Substitutions in an Antibody Fv Directed at a Clostridial Dodecin Domain

The target was a dodecin domain-containing protein from an unclassified Clostridium, possibly represented here by a single domain.

Target sequence: MTVEKHIRVRGSSNISWKDAIVQTISEASKTINYISEVKVIDQTANIQDGKITEYFAEIELTFYIDHSNM

Starting antibody Fv: VH: QVQLVQSGAEVKKPGASVKVSCKASGYTFTYYFMNWVRQAPGQGLEWMGWIFPLISYTNYAQKVQGRVTMTADTSTSTAYMDLRSLRSDDTAVYYCARDGKGVGSGPDDYEIVWGQGTTVTVSS VL: DIVMTQTPLSLSVTPGQPASISCKSSQSLPESNAKLLFYWYLQKPGQPPQLLIYEASKRASGVPDRFSGSGSGTDFTLKISRVEAEDVGIYYCMQELHDTQTFGQGTKVEIK

Structure prediction before any mutation:
């Protein structure tokens, strides 16, 4: 029996949106072992004095729960 | 060992299309951005775009926007670059190059890897 | 669009002597509080490019310590303290601000 789950997480990076995406997936993978899909929902940034100071990525992770893990 | 192996040389006429492949091994293909970079004879390097295979998320250089499609086949760990409406100034060596960090990379894991290059010649 | 301008375009160096390559960006890099996405590559004849320096000053794995990078804002420098025969090739700077890459036009380094 498998159940499909979706969670939405938001990560940040002082480097780039690519790094925000990668780091967010990396952190989520520490607690979710069977991620099957990722979707980028939104990319935003903080701006101060006309310069980007922080990059944000909101992603939706899809994973399956089997009866042995959850 | 991380390795990127590209398809063989191609000769094309103006107006045709070319699809270059880049087969990845030695790492989790879907966890790293893949760049495409080209180099015309006697010229410098020109970035064409990237793909994140996990989600087929792409970004293309403005100069090739509308003529290029980058795709990835996760079942074969192969990235593709399809360039359409070829012109003589598209004659170049085309490289795939993996980003230095990806999902799950540690602080010591910074390795950019390049394919061997694929020569595409566009001549009338 | 960020333009990266290298000087000189060509160098002829006696073995064992230092070399210095400049790269100037058309816009200041990086943004406030952002880490610097600035790179140096060496392309030896008939080979793909190989990474020398990332984050403007960090040497990639296996790169000898005679290579050093420095700079910020618009002005960046690659130095080779003692040029060896294996250092021959074309050197490129590259930046990756806003997830797009731009290369300098290259500096050819030769041994005299």
């Amino acid at each position: 029996m498998t159940v499909e789950k979706h969670i939405r997480v938001r990560g940040s990076s002082n480097i780039s949106w690519k790094d925000a995406i990668v780091q967010t997936i990396s952190e989520a993978s520490k607690t979710i072992n069977y991620i099957s899909e990722v979707k980028v929902i939104d990319q935003t940034a903080n701006i101060q004095d006309g310069k980007i100071t922080e990059y944000f990525a909101e992603i939706e992770l899809t994973f399956y729960i089997d009866h042995s893990n959850m | 060992q991380v390795q990127l192996v590209q398809s063989g040389a191609e000769v094309k006429k103006p107006g045709a299309s070319v699809k270059v492949s880049c087969k990845a091994s030695g790492y989790t293909f879907t966890y790293y951005f893949m760049n495409w970079v080209r180099q015309a004879p006697g010229q410098g390097l020109e970035w064409m775009g990237w793909i994140f295979p996990l989600i087929s998320y792409t970004n293309y250089a403005q100069k090739v926007q509308g003529r290029v499609t980058m795709t990835a086949d996760t079942s074969t760990s192969t990235a593709y670059m399809d360039l359409r409406s070829l012109r003589s100034d598209d004659t170049a060596v085309y490289y795939c190059a993996r980003d230095g960090k990806g999902v799950g990379s540690g602080p010591d894991d910074y390795e950019i890897v390049w394919g061997q290059g694929t020569t595409v010649t566009v001549s009338s | 669009d960020i333009v990266m301008t290298q000087t000189p375009l060509s160098l002829s160096v006696t073995p064992g002597q230092p070399a210095s390559i400049s790269c100037k960006s058309s816009q200041s890099l990086p943004e406030s509080n952002a880490k610097l996405l600035f790179y140096w590559y060496l392309q030896k004849p008939g080979q793909p490019p190989q990474l020398l320096i990332y984050e403007a000053s960090k040497r990639a794995s296996g790169v000898p310590d005679r290579f050093s990078g420095s700079g910020s804002g618009t002005d960046f420098t690659l130095k080779i303290s003692r040029v060896e025969a294996e250092d021959v090739g074309i050197y490129y700077c590259m930046q990756e601000l806003h997830d797009t890459q731009t290369f300098g036009q290259g500096t050819k380094v030769e041994i005299k």

The site centred on a helix bearing W17, K18, I21, V22, I25 and S26, flanked by strand residues such as V38, V40, Q43 and I52 and by the loop at N14 and I15. Binder residues carry H: or L: for the heavy or light chain, target residues have no prefix, and numbering is sequential along each chain. All structures and binding effects were computed, not measured, and may be mistaken.

Mutant 1 combined H:W50K and H:I55L in CDR-H2. The tryptophan had rested against K18, and the isoleucine against V38 and V40. Introduced into this binder, the pair was a predicted setback for binding. H:L55 kept those neighbours and added K39, but H:K50 only grazed K18. Replacing an aromatic face with a positive charge beside a lysine was the likelier fault, although neither substitution was tested alone.

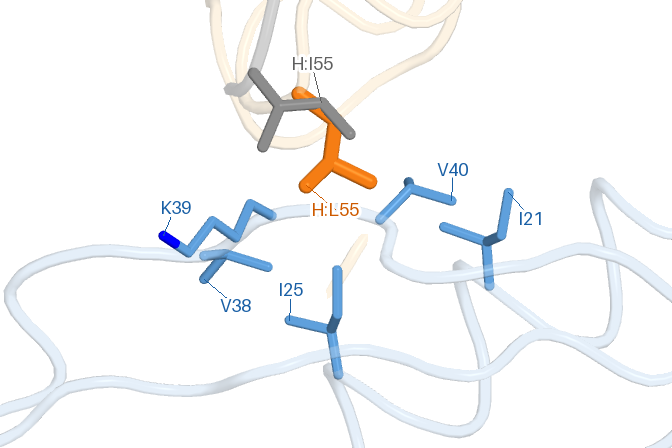
H:I55L near I21, I25, V38, K39 and V40, with the old side chain gray, the new one orange and target residues blue. Here and below, any dashes link polar atoms that lie close in one sampled model; the description keeps to bonds found in a majority of the models.

Mutant 2 carried H:G102S and L:N33K. The glycine had brushed V22 and S26, and the asparagine N14. This variant was expected to bind on par with the best design so far, still the starting Fv. Neither new residue held a contact, and the pose shifted. CDR-L1 gained contacts with N14 and I15, while H:F52 left I21 and I25 and H:G104 lost its hydrogen bond to S26. Gains and losses apparently cancelled.

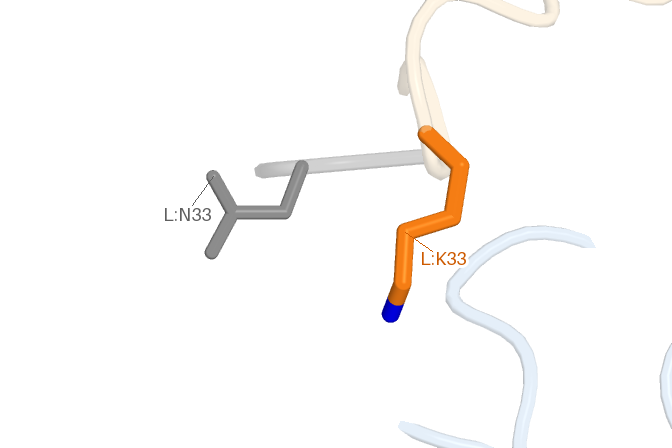
L:N33K, with the old binder laid onto the new pose and no target residue near enough to draw.

Mutant 3 joined H:W50V to H:D99T. Both original residues had met K18, the tryptophan through packing and the aspartate through a salt bridge. In terms of binding, the pair presumably made the binder far inferior to the best design so far. No reliable pose emerged. The lysine had probably lost too much nonpolar cover and charge compensation at once.

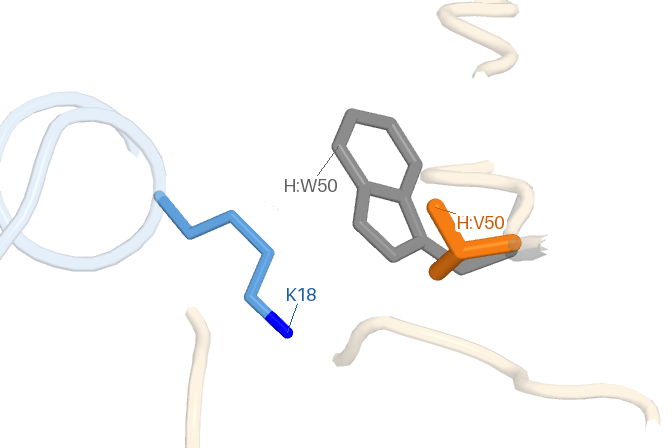
H:W50V beside K18, with the variant laid onto the earlier design's pose.

Mutant 4 paired H:Y57F with L:L97Q. The tyrosine had lain against I21 and hydrogen-bonded to Q43, whereas the leucine had scarcely reached Y55. Together they were a neutral change for predicted binding and were not retained. H:F57 stayed on I21 without the hydrogen bond, and L:Q97 made no lasting contact. The ring at H:57 therefore seemed to matter more than its hydroxyl.

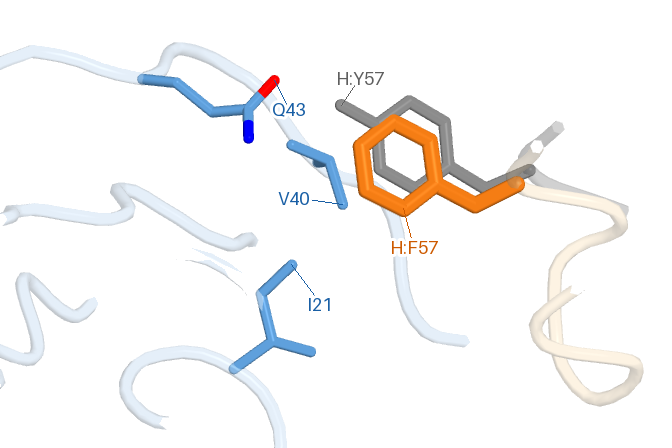
H:Y57F with I21, V40 and Q43.

Mutant 5 contained only H:G102L, at the CDR-H3 glycine that skimmed V22 and S26. It was expected to show weaker binding than the best design so far. The complex could not be modelled with confidence. Since serine had been tolerated in mutant 2, albeit with a shifted pose, leucine was perhaps too bulky so close to the helix.

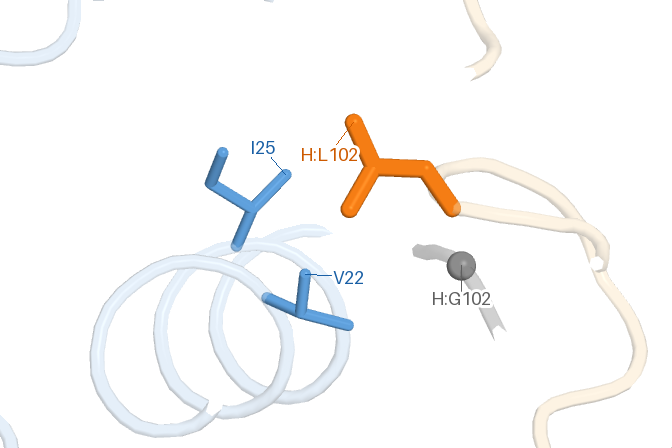
H:G102L with V22 and I25.

Mutant 6 introduced L:K35M in CDR-L1, where the lysine had leaned on I15. In modelled binding it was superior, and it became the best design so far. The methionine itself made no persistent contact. Instead, L:N33 gained a hydrogen bond to the N14 backbone, while L:H98 loosened from I52. Removing the charge may have let the loop settle more favorably, but the contacts did not fully explain the gain.

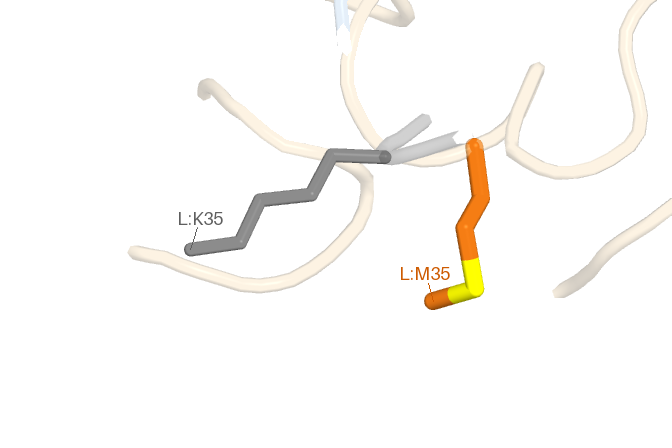
L:K35M, with the old binder laid onto the new pose and no target residue near enough to draw.

Mutant 7 added H:G102V and L:D99Y. The glycine had lain at the fringe of V22 and S26, and the light-chain aspartate had both contacted K18 and hydrogen-bonded to its backbone. The combination was a severe setback for predicted binding, and no credible pose was found. Either substitution could have crowded the helix, and tyrosine also removed a carboxylate suited to accepting a backbone hydrogen bond.

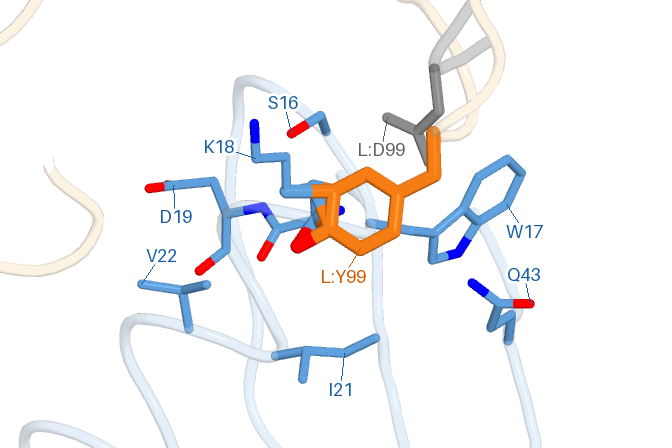
L:D99Y with S16, W17, K18, D19, I21, V22 and Q43.

Mutant 8 made the single substitution H:D99N at the aspartate salt-bridged to K18. Its computed binding was weaker than that of the best design so far. The asparagine remained only marginally in touch with the lysine. Because asparagine keeps nearly the shape of aspartate, the comparison pointed to the negative charge as the useful property.

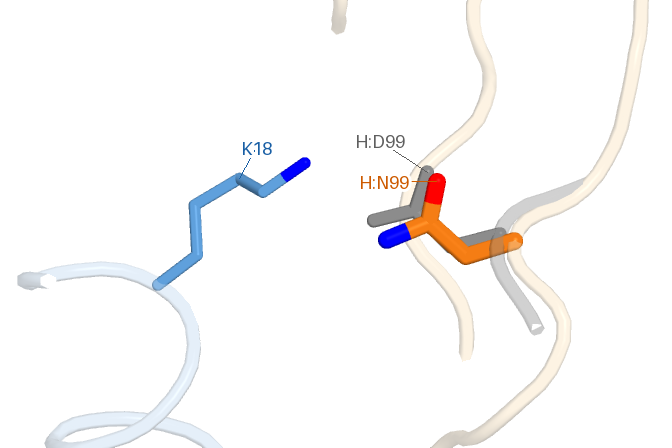
H:D99N beside K18.

Mutant 9 combined H:F33L and H:D99L. The phenylalanine had covered K18 and V22, and the aspartate had paired with the charge of K18. For predicted binding, these substitutions left the binder far inferior to the best design so far. No dependable pose was obtained. Losing the charge had already been costly in mutant 8, and here a greasy replacement and a missing ring plausibly compounded the damage.

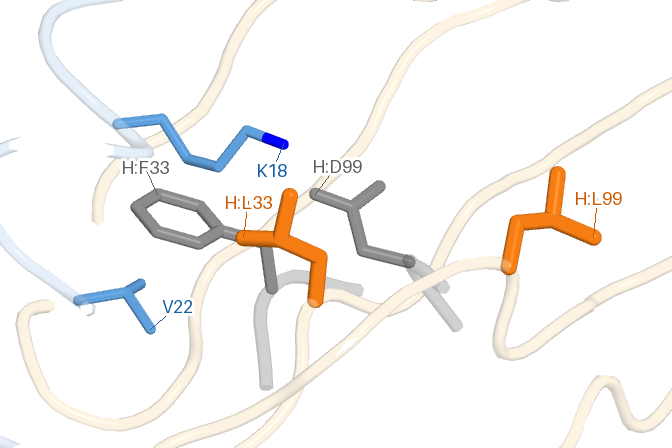
H:F33L and H:D99L with K18 and V22.

Mutant 10 carried H:L54F and L:H98Q. The leucine had contacted V38, and the histidine had lightly touched W17 and I52. Introduced together, they improved predicted binding, and both were carried forward. H:F54 spread across I25, I35, E37 and V38, L:Q98 settled against W17 and I52, and L:D99 also reached W17. Closer packing at either edge of the site could have accounted for the gain.

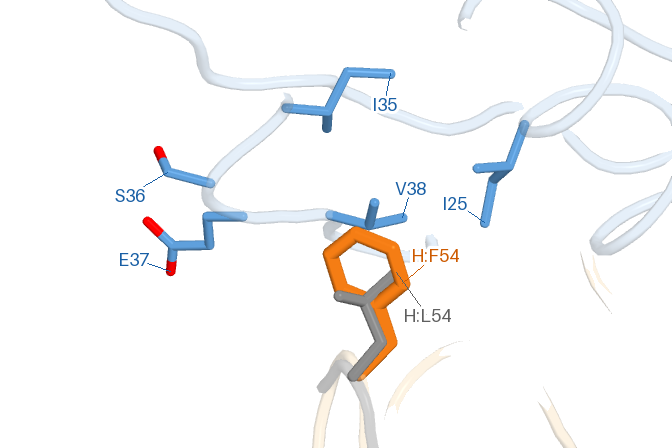
H:L54F with I25, I35, S36, E37 and V38.

Mutant 11 paired H:F54Q with H:Y57E. The phenylalanine had spanned I25, I35, E37 and V38, while the tyrosine had contacted I21 and V40 and hydrogen-bonded to Q43. The variant was expected to bind much more weakly than the best design so far. H:Q54 retained only V38, and H:E57 just brushed Q43. Polar side chains appeared poorly suited to the hydrophobic surface between helix and strand.

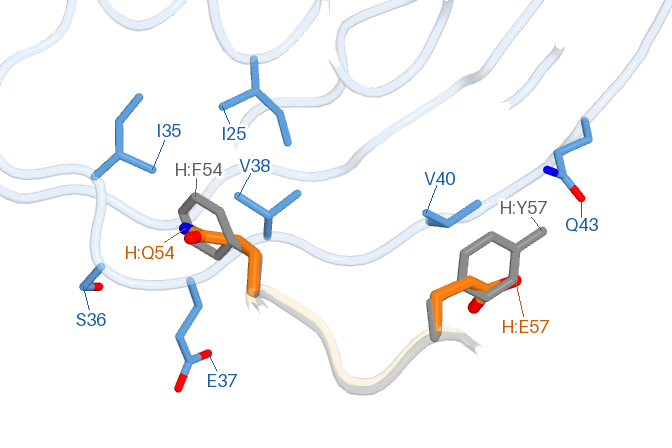
H:F54Q and H:Y57E with I25, I35, S36, E37, V38, V40 and Q43.

Mutant 12 changed the same residues, with the same prior contacts, by H:F54L and H:Y57W. In terms of binding, the pair presumably made the binder superior, and it became the best design so far. The restored leucine touched only I25, but the tryptophan extended over K18, I21 and V40. L:L29, L:P30 and L:E31 engaged I52, the proline through a backbone hydrogen bond, while H:F52 left I21 and H:V103 left V22. The broader indole ring was a plausible cause, though it was not isolated, and phenylalanine at H:54 was evidently dispensable.

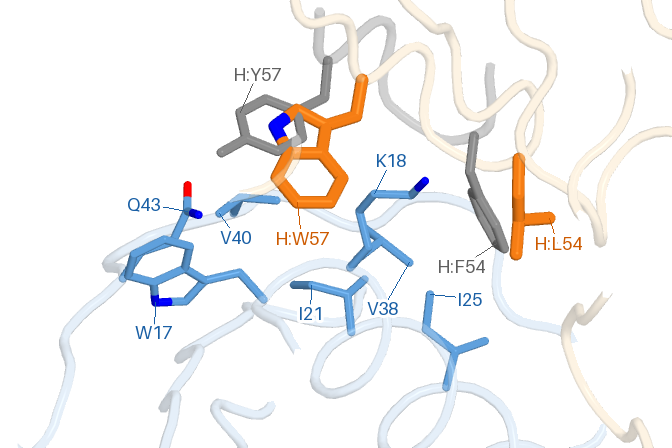
H:Y57W and H:F54L with W17, K18, I21, I25, V38, V40 and Q43.

Mutant 13 introduced H:F33Y, adding a hydroxyl to the ring that covered K18 and V22. This was a predicted setback for binding. The tyrosine kept that packing and hydrogen-bonded to the K18 backbone, yet L:L29, L:P30 and L:E31 lost their hold on I52. The new bond may not have repaid the cost of fitting a polar group into a snug space.

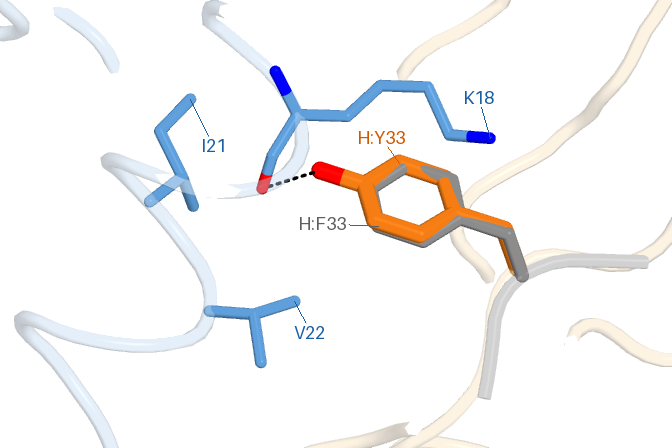
H:F33Y with K18, I21 and V22.

Mutant 14 combined H:K101L and L:Q101E, at positions that had made no regular contact with the target. Weaker binding was expected than for the best design so far. H:L101 reached K18 and V22, and L:E101 remained out of contact, but the same CDR-L1 residues again released I52. Added packing on the helix may have come at the expense of the light chain's fit.

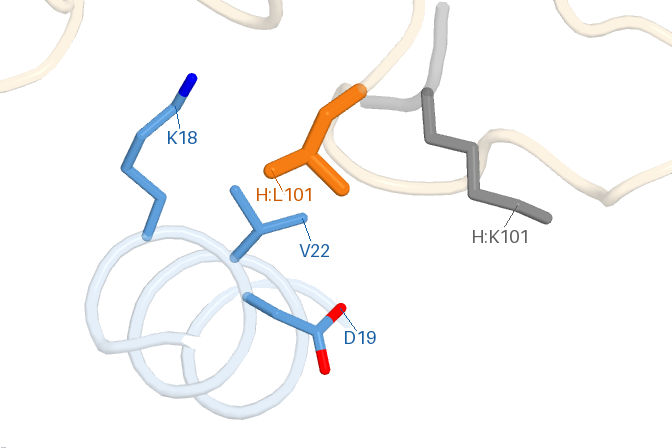
H:K101L with K18, D19 and V22.

Mutant 15 contained H:V103I, at a valine that had nestled against I25 and S26. In modelled binding it was inferior to the best design so far. The isoleucine kept only I25. Although L:S28 gained a hydrogen bond to K51, L:L29 and L:E31 left I52, and L:S32 left T53. Even one extra methylene group seemed enough to disturb how the Fv sat.

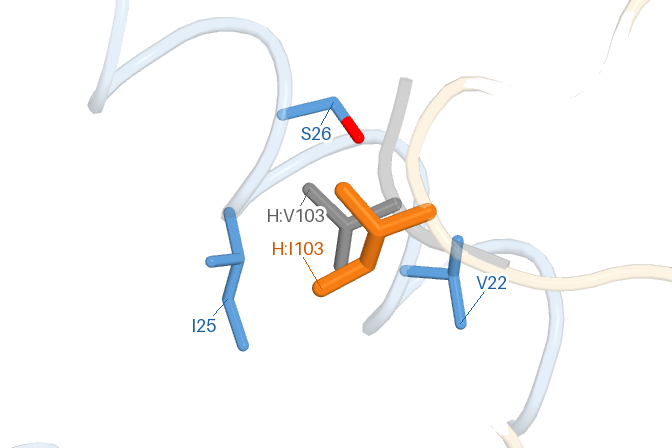
H:V103I with V22, I25 and S26.

Mutant 16 joined H:F52V to L:S32H. The phenylalanine had rested on I25, and the serine had touched T53 and shared a backbone hydrogen bond with I52. The pair was a major setback for computed binding, with no trustworthy pose. Valine may have been too short to reach I25, or histidine too large to lie beside the strand, and the effects could not be separated.

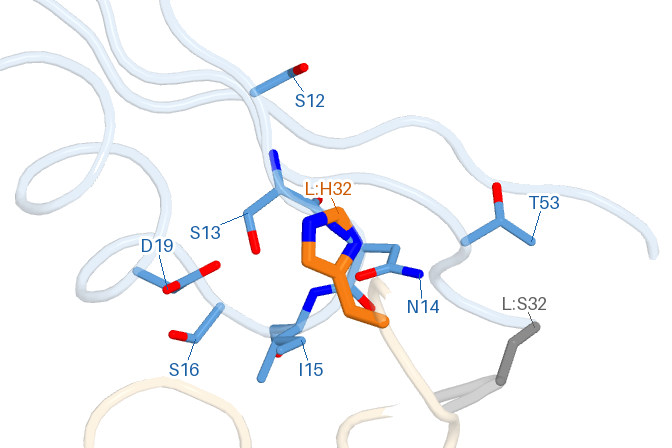
L:S32H with S12, S13, N14, I15, S16, D19 and T53, the variant laid onto the earlier design's pose.

Mutant 17 combined H:F33Y, at the ring over K18 and V22, with L:M35R, at a methionine without lasting target contact. It was expected to bind more weakly than the best design so far. The tyrosine again bonded to the K18 backbone, and the arginine found no partner. H:F52 regained I21 and H:V103 regained V22, but H:W57 left K18. The tyrosine had been unfavorable alone, so no separate penalty could be assigned to the arginine.

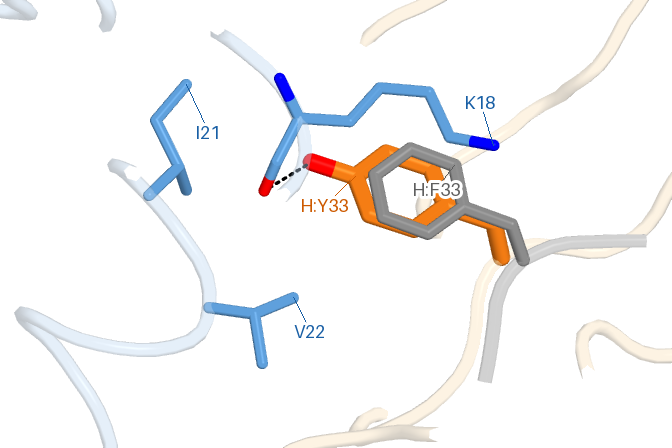
H:F33Y with K18, I21 and V22.

Mutant 18 carried L:N33Y and L:E96T. The asparagine had hydrogen-bonded to the N14 backbone, and the glutamate had formed a salt bridge with K18. For predicted binding, the pair made the binder far inferior to the best design so far. L:Y33 lay against N14 and I15, while L:T96 lost contact. Hydrogen bonds appeared to K51 and S16, but H:L54 left I25, H:W57 left V40 and L:L29 left I52. By analogy with mutant 8, the lost charge was the leading suspect.

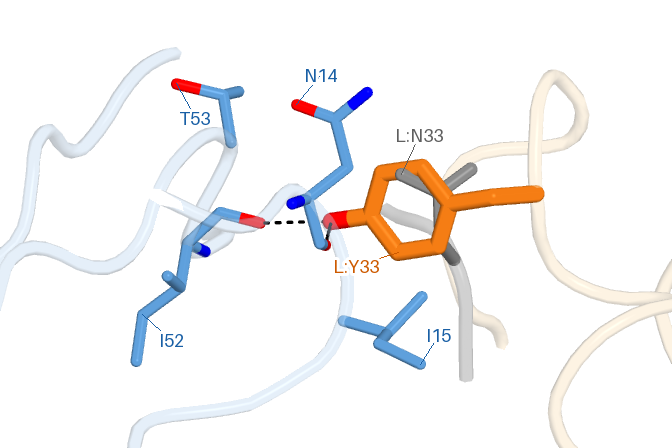
L:N33Y with N14, I15, I52 and T53.

The best design overall was mutant 12, which differed from the start by H:Y57W, L:K35M and L:H98Q. It was predicted to bind far better than the starting Fv, with an interface modelled at moderate confidence.

Final design: VH: QVQLVQSGAEVKKPGASVKVSCKASGYTFTYYFMNWVRQAPGQGLEWMGWIFPLISWTNYAQKVQGRVTMTADTSTSTAYMDLRSLRSDDTAVYYCARDGKGVGSGPDDYEIVWGQGTTVTVSS VL: DIVMTQTPLSLSVTPGQPASISCKSSQSLPESNAMLLFYWYLQKPGQPPQLLIYEASKRASGVPDRFSGSGSGTDFTLKISRVEAEDVGIYYCMQELQDTQTFGQGTKVEIK

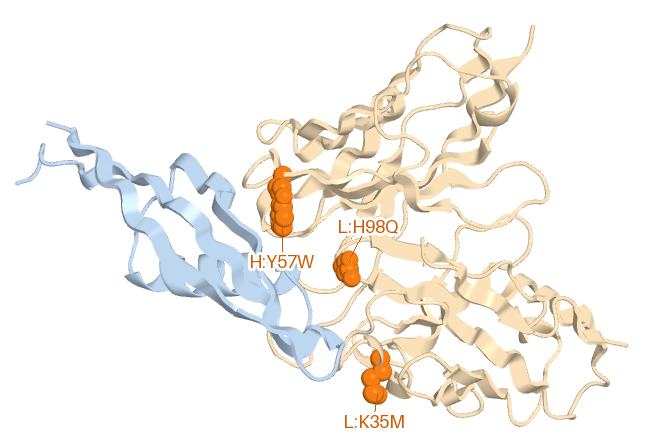
The final complex, with the target pale blue, the binder pale orange and side chains differing from the start as orange spheres.

The predictions favored a binder built around the target's K18, with acidic partners at H:D99 and L:E96, aromatic cover from H:F33 and H:W50, and L:D99 bonded to its backbone. Over the hydrophobic patch of I21, I25, V38 and V40, they favored a large aromatic residue at H:57, best of all tryptophan, with nonpolar support from H:F52, H:L54 and H:I55. Near V22 and S26, compact residues such as H:G102 and H:V103 were preferred. On the other flank, the preferred design had methionine at L:35, glutamine at L:98 against W17 and I52, and a CDR-L1 whose backbone bonded to I52 while L:N33 reached N14.

The predictions argued against removing the acids around K18, placing polar side chains on the hydrophobic patch, adding bulk at H:102 or H:103, and putting a hydroxyl on H:F33. A new local contact was no assurance of better predicted binding, particularly when CDR-L1 lost its hold on I52.